Mutating a minibinder against the fluoride channel FluC

The target is the fluoride-specific ion channel FluC from Cyanophyceae.

Target sequence: MNSPWLLPFWIALGAIPGALARHYLIILFTEKLGTNFPFGTFFVNLSGSVLMGFSVTLIDKNIPWLNGLIIVGFIASYTTFSTYVLDTSKLGQQKRYASALIYFIGSPLGGLLGLKLGIFLAG

Starting binder: DLEAMIHHMAPSLDAMRETIEILEENLSGSDDDKLFLKLAKKGYKGFYKLFEEVVEEYEEAEANN

A model of the two together, with the target as the first chain:
Amino acid sequence: MNSPWLLPFWIALGAIPGALARHYLIILFTEKLGTNFPFGTFFVNLSGSVLMGFSVTLIDKNIPWLNGLIIVGFIASYTTFSTYVLDTSKLGQQKRYASALIYFIGSPLGGLLGLKLGIFLAG
Amino acid sequence: DLEAMIHHMAPSLDAMRETIEILEENLSGSDDDKLFLKLAKKGYKGFYKLFEEVVEEYEEAEANN
């Protein structure tokens, strides 16, 4: 399990359920709340930051396969920033300046605060 | 692990910069567009500075253990 040649396998194995979880959660938020504001991407990136803070606090960094599976694989594929760029750019181009600024700044700030919350909850 | 946390947040910084670049290319340059971009750039710089401060805080905590 600790072979460096197997690390890409552990990363891929975590990444598949991470991407699936993101995909279906964004679909759920779109169906419940619509597409007027990117609530799904906001929730996914915020919750991903909380999970990151929690996981880095509890997972022994000297276990490469577990870090590859959860941190590098699952959490990295669960969060999305290409959708963040697209959604924020659309809001700005639609001249929805207040919404664009709130989302543009709020999502990264939420991510940083979520990270700190995850560390606190694990500790 | 500080490096894992930095790698988690670095894509947010790249995404903010890319968003500004896209908006600079695609907005018409009206006075409202210029104010919006000015505020977005200020927000990016403020977040970048805050992120650096958080990284420094955790670096000091690790060094003292």
């Amino acid at each position: 399990m600790n072979s460096p040649w197997l690390l890409p396998f552990w990363i891929a194995l975590g990444a598949i359920p991470g991407a699936l979880a993101r995909h279906y959660l964004i679909i759920l938020f779109t169906e419940k709340l619509g597409t007027n504001f990117p609530f799904g991407t906001f929730f996914v990136n915020l919750s991903g930051s909380v999970l990151m803070g929690f996981s880095v606090t509890l997972i022994d960094k000297n276990i490469p396969w577990l870090n590859g599976l959860i941190i590098v694989g699952f959490i990295a594929s669960y969060t999305t920033f290409s959708t963040y760029v697209l959604d924020t750019s659309k809001l700005g181009q639609q001249k929805r300046y207040a919404s664009a600024l709130i989302y543009f700044i709020g999502s990264p700030l939420g991510g940083l605060l979520g990270l700190k919350l995850g560390i606190f909850l694990a500790g | 692990d500080l490096e894992a946390m930095i790698h988690h947040m670095a894509p947010s910084l790249d995404a903010m910069r890319e968003t500004i670049e896209i908006l600079e290319e695609n907005l018409s340059g009206s006075d409202d567009d210029k104010l919006f971009l000015k505020l977005a750039k200020k927000g990016y710089k403020g977040f970048y500075k805050l992120f650096e401060e958080v990284v420094e805080e955790y670096e000091e905590a690790e060094a003292n253990n």

All structures and effects described here come from computational prediction, not from measurement.

The first round mutates alanine 40 to tyrosine, and the binder is predicted to fall far short of the starting design, which stays the reference. Ala40, in the binder's second helix, rests against the target's Phe104. Tyrosine also reaches Thr88, Ala100 and Leu101, and hydrogen bonds to the Ala100 backbone. Elsewhere a few contacts form, but the binder's His8 loses its hold on the target's Ser49 and Met52. The rigid ring may shift the whole binder, at a cost that outweighs the local gains.

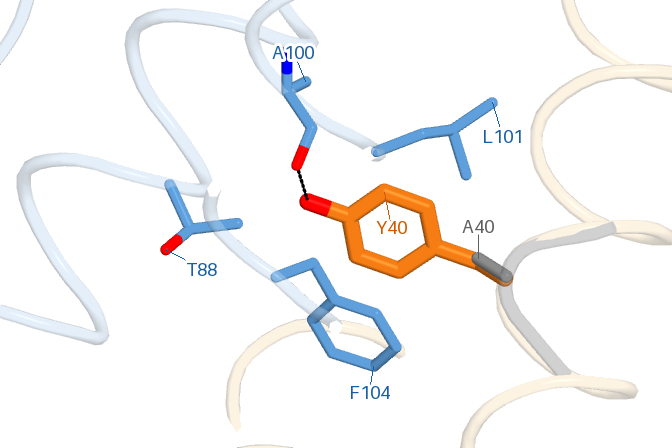
Alanine 40 to tyrosine beside the target's Thr88, Ala100, Leu101 and Phe104, with the old side chain gray, the new one orange and target residues blue. The close-ups each come from a single predicted structure, whose polar contacts are dashed; the text goes by what most predictions agree on, which may be fewer bonds.

With aspartate 33 changed to valine, the modelled interaction keeps the strength of the reference, and the mutation is not retained. Asp33, in the second helix, forms a salt bridge with the target's Lys95 and a hydrogen bond to Tyr97. Valine can make neither and only grazes Tyr97. These polar bonds seem to add little, perhaps because they barely repay the cost of stripping water from a charged group.

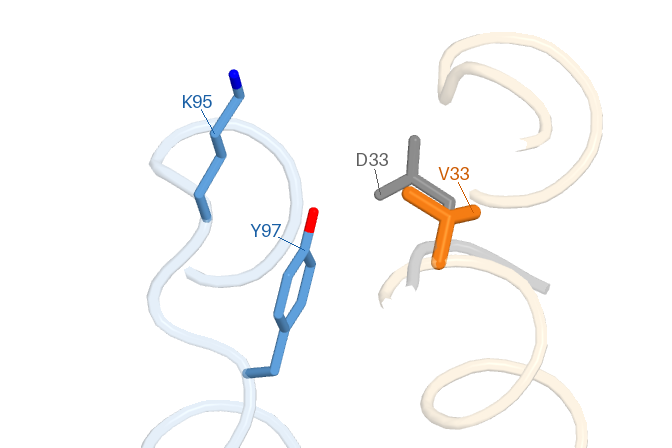
Aspartate 33 to valine, with the target's Lys95 and Tyr97.

The next round combines histidine 8 to phenylalanine, serine 30 to glycine and glutamate 59 to alanine. Computationally, this binder binds more favorably than the reference and replaces it, carrying all three mutations forward. In the first helix, His8 hydrogen bonds to the target's Ser49 and touches Met52, whereas Phe8 lies against Pro108, Gly111 and Leu112. That nonpolar patch should suit a phenyl ring, especially as glycine leaves room for it. Neither Gly30 nor Ala59 holds a steady target contact, so Phe8 is the likeliest contributor, although the round does not isolate it.

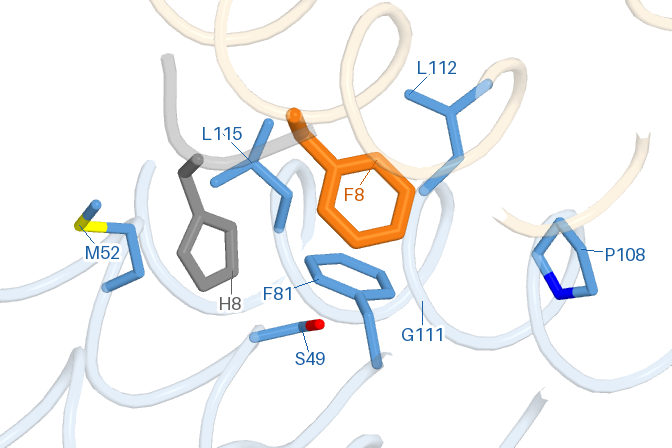
Histidine 8 to phenylalanine, with the target's Ser49, Met52, Phe81, Pro108, Gly111, Leu112 and Leu115.

Together, glutamate 3 to aspartate, phenylalanine 36 to serine and phenylalanine 47 to lysine are expected to leave the binder far less able to bind, and all are dropped. In the reference, Glu3 pairs with the target's Lys61, Phe36 covers Gly92, Tyr97, Ala100 and Leu101, and Phe47 meets Pro108 and Leu109. The variant cannot be placed reliably, so its contacts are unknown. Swapping the second helix's phenylalanines for polar residues plausibly removes much of its nonpolar grip.

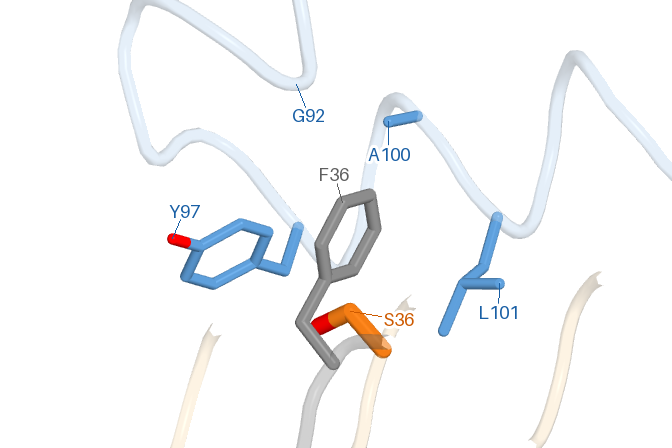
Phenylalanine 36 to serine, with the target's Gly92, Tyr97, Ala100 and Leu101.

With alanine 40 mutated to methionine, the binder is predicted to perform like the reference, which stands. Met40 keeps alanine's contact with the target's Phe104 and adds Leu101. Set beside the tyrosine result, this suggests that the site accepts a flexible chain more readily than a rigid ring, but does not reward the extra bulk.

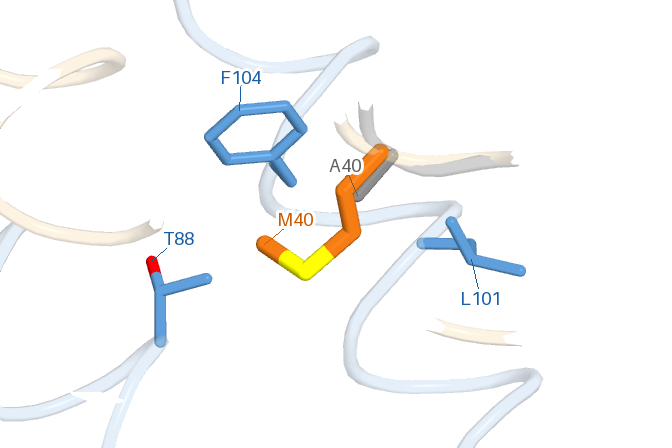
Alanine 40 to methionine, with the target's Thr88, Leu101 and Phe104.

Changing leucine 23 to arginine greatly weakens the predicted interaction, so leucine stays. Leu23, late in the first helix, sits against the target's Ser89 and Gly92, and arginine keeps only Gly92. The binder's Asn26 and Leu27 also leave the target's Gln93, and Asp33 loses its salt bridge. A long, charged side chain probably fits poorly on this close, uncharged surface and unsettles its neighbors.

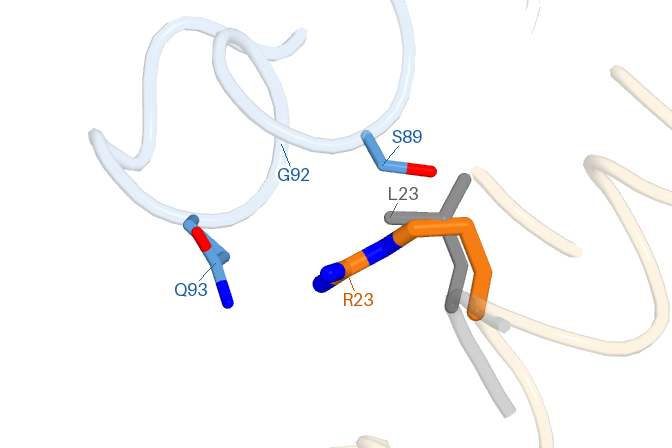
Leucine 23 to arginine, with the target's Ser89, Gly92 and Gln93.

In the model, the binder carrying asparagine 26 to serine binds comparably to the reference, which is kept. Both side chains touch the target's Gln93 from the end of the first helix, and serine adds a hydrogen bond to it. Meanwhile the binder's Leu27 slips off Gln93 and Phe8 off Pro108. The new bond is either worth little or offset by those losses.

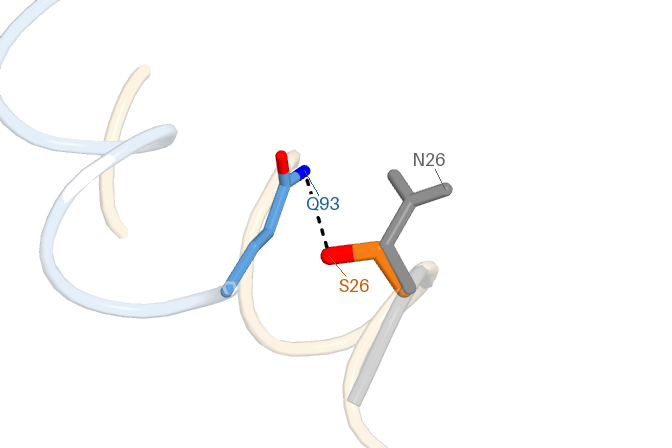
Asparagine 26 to serine, with the target's Gln93.

Aspartate 32 to leucine is predicted to leave the binder just as able to bind, and is not carried forward. Either residue leans on the target's Tyr97 from the start of the second helix. Leucine finds no additional partner, which may be why trading a charge for a hydrophobic group makes no clear difference.

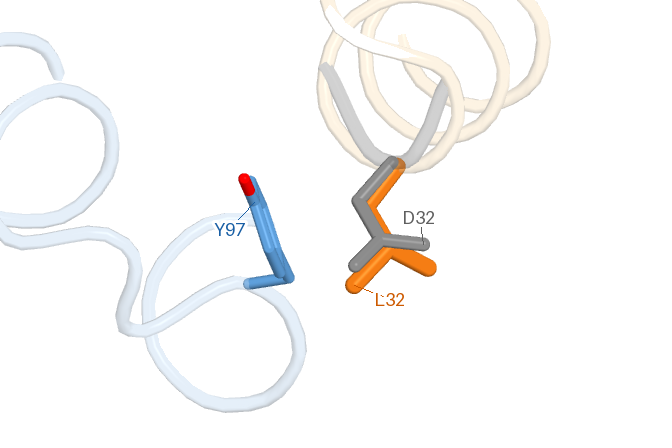
Aspartate 32 to leucine, with the target's Tyr97.

Mutating serine 12 to asparagine gives a binder computed to match the reference, so serine remains. From the first helix, Ser12 only brushes the target's Phe81 and Pro108, while asparagine makes fuller contact with both. The binder's Phe8 moves away from Pro108 and Gly111 toward Ser49, Met52 and Thr79. The effect looks like an exchange of contacts with no net gain.

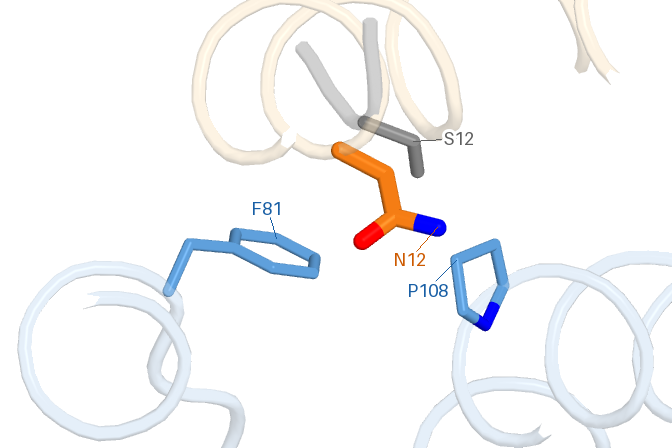
Serine 12 to asparagine, with the target's Phe81 and Pro108.

With leucine 27 to proline, aspartate 32 to proline and tyrosine 44 to phenylalanine, the modelled interaction loses strength against the reference, and none is kept. Leu27, in the loop between the helices, touches the target's Gln93, but Pro27 has no steady contact. Position 32 nearly leaves Tyr97, and position 44 loses its faint touch on Phe104. Asp33 also loses its salt bridge, though the valine variant suggests that this alone is tolerable. The prolines may distort the turn by restricting its backbone, but the mutations cannot be separated.

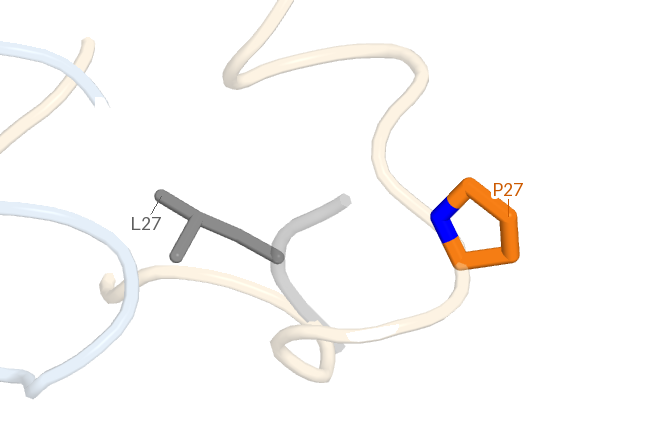
Leucine 27 to proline, with the old binder laid onto the new pose and no target residue near enough to draw.

Computationally, the binder carrying alanine 15 to valine, methionine 16 to leucine and leucine 27 to isoleucine binds far less favorably than the reference, which is unchanged. Ala15 lies against the target's Phe81 and Tyr84, Met16 reaches Tyr84, Phe104 and Pro108, and Leu27 meets Gln93. No dependable binding mode emerges for the variant. The substitutions look conservative, yet branched side chains in the middle of the first helix may fit these aromatic residues poorly. Which mutation does the harm is unresolved.

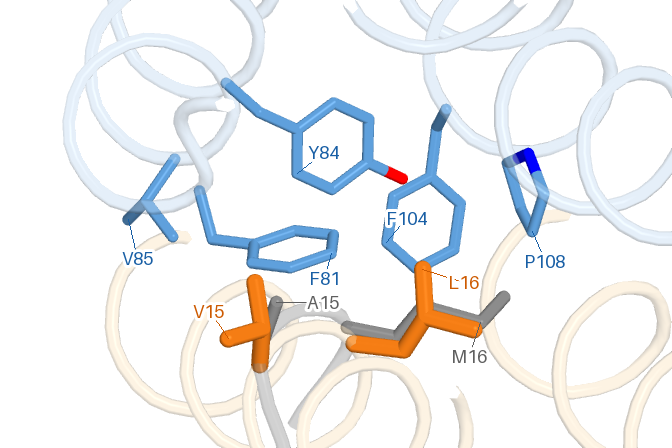
Methionine 16 to leucine and alanine 15 to valine, with the target's Phe81, Tyr84, Val85, Phe104 and Pro108.

Alanine 15 to lysine, isoleucine 22 to phenylalanine and leucine 39 to asparagine together leave predicted binding about where it was, and are not retained. Lys15 keeps the target's Tyr84 and trades Phe81 for Val85. Phe22 settles on Ser89, which isoleucine only skims, and Asn39 keeps leucine's contact with Leu101. The binder's Phe8 again turns toward Ser49. Position 15 can apparently hold a long, flexible residue, although opposing effects could be cancelling here.

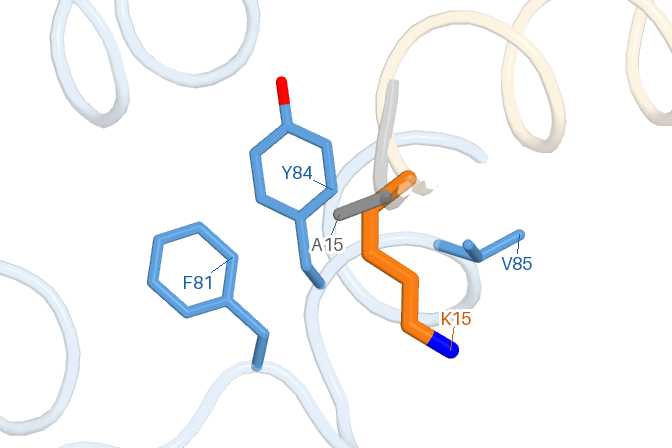
Alanine 15 to lysine, with the target's Phe81, Tyr84 and Val85.

With glutamate 3 to glutamine, threonine 19 to glutamine and phenylalanine 47 to methionine, the binder is predicted to underperform the reference by a wide margin, and all are discarded. The original residues supply the salt bridge to the target's Lys61, contact with Thr88 and Phe104, and contact with Pro108 and Leu109, respectively. The variant's position on the target is too uncertain to read. Glutamine may be too large for position 19 in the middle of the first helix, but the lost charge or lost ring could also be responsible.

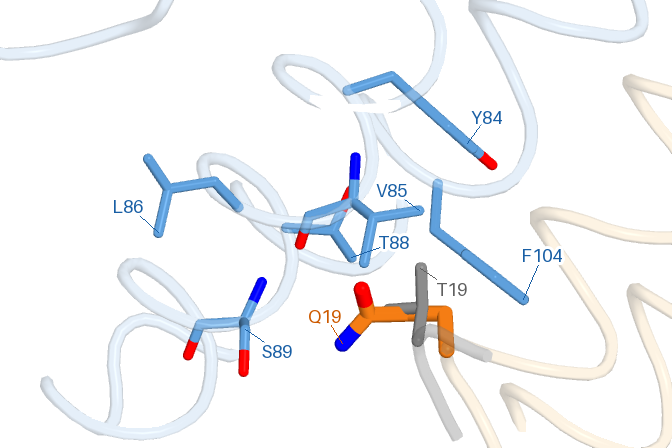
Threonine 19 to glutamine, with the target's Tyr84, Val85, Leu86, Thr88, Ser89 and Phe104.

When phenylalanine 36 is mutated to threonine, the predicted interaction becomes much weaker, so phenylalanine stays. Threonine still touches the target's Tyr97 and Leu101 but no longer reaches Gly92 or Ala100. Those small residues presumably form the floor of a hollow that the ring fills. This single mutation shows that position 36 matters by itself, and it agrees with the earlier round that included serine here.

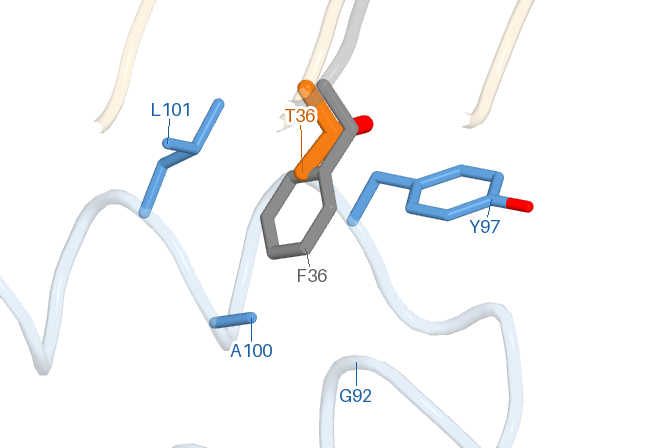
Phenylalanine 36 to threonine, with the target's Gly92, Tyr97, Ala100 and Leu101.

The binder carrying threonine 19 to alanine is computed to bind more favorably than the reference, and takes its place. Alanine keeps threonine's contacts with the target's Thr88 and Phe104 and adds Val85, while the binder's Ile22 now rests on Ser89. A smaller side chain that favors helix formation probably lets the first helix sit closer. That reading also fits the poor result of the round containing glutamine here.

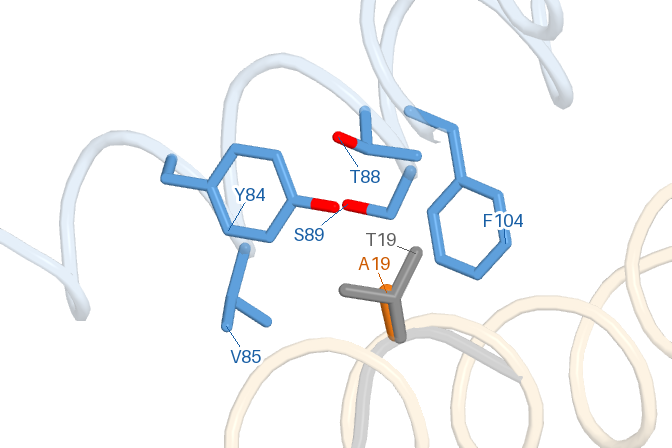
Threonine 19 to alanine, with the target's Tyr84, Val85, Thr88, Ser89 and Phe104.

Leucine 39 to methionine is expected to leave binding much the same, and the reference stands. Both side chains touch only the target's Leu101, as asparagine did earlier. This second-helix position appears to be a tolerant one.

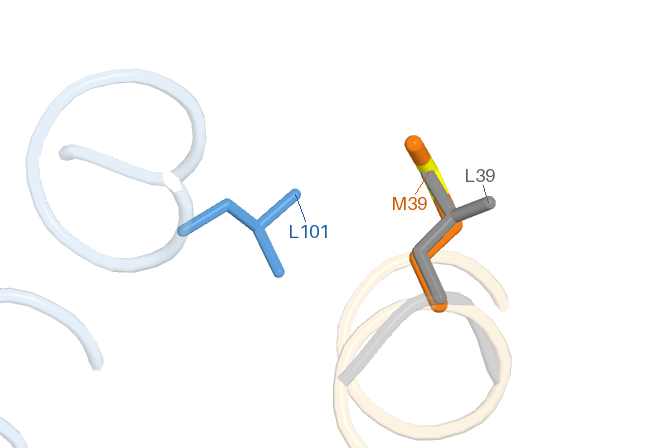
Leucine 39 to methionine, with the target's Leu101.

With methionine 5 mutated to glutamate, the binder is predicted to outperform the reference, and the mutation is kept. Near the start of the first helix, glutamate preserves methionine's contacts with the target's Leu112 and Leu115 and adds a salt bridge to Lys116. Its methylene groups can lie against the leucines while its carboxylate meets the lysine, so the gain probably comes from adding a charge pair without giving up packing.

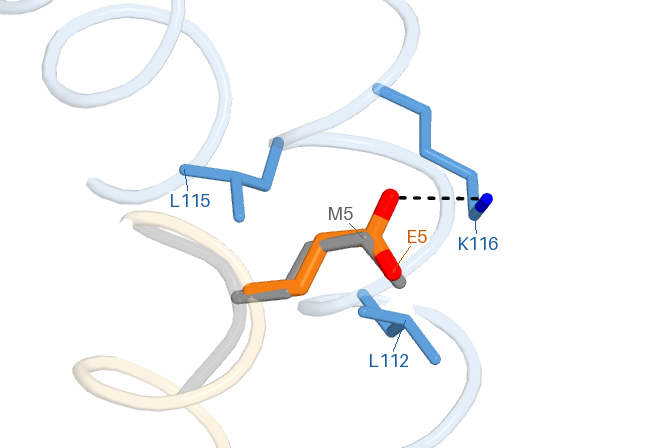
Methionine 5 to glutamate, with the target's Leu112, Leu115 and Lys116.

This last variant is the best design overall, with Glu5, Phe8, Ala19, Gly30 and Ala59 as its changes. It is predicted to bind far better than the starting design, and its interface is modelled with confidence.

Final binder: DLEAEIHFMAPSLDAMREAIEILEENLSGGDDDKLFLKLAKKGYKGFYKLFEEVVEEYAEAEANN

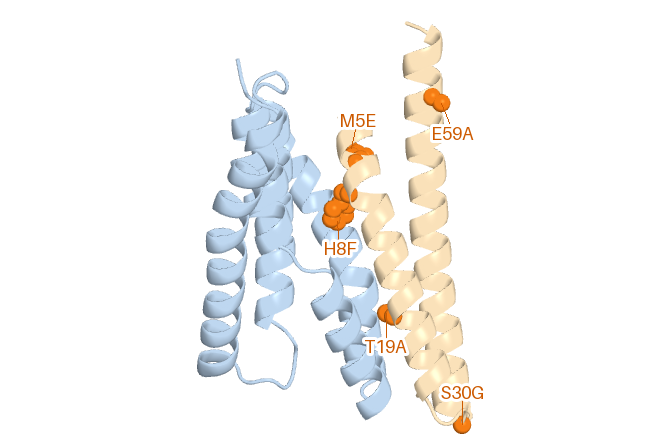
The final complex, with the target pale blue, the binder pale orange and side chains that differ from the start as orange spheres.

On this target, the predictions favor a mostly nonpolar helical face fitted closely to the surface. The clearest preferences are a large aromatic residue at binder position 36, over the target's Gly92 and Ala100, leucine over arginine at 23 against Ser89 and Gly92, alanine at 19 against Val85, Thr88 and Phe104, and glutamate at 5 beside Lys116. Phe8 near Pro108, Gly111 and Leu112, Met16 near Tyr84 and Phe104, and Phe47 near Pro108 and Leu109 also look worth keeping, although each is tested only alongside other mutations.

Positions 12, 26, 32, 33 and 39 accept at least some substitutions without a clear predicted gain or loss. The predictions argue against a rigid ring at 40, a long charged residue at 23 and a small polar one at 36. Less certainly, they also disfavor prolines around the turn and branched replacements at 15 and 16 together.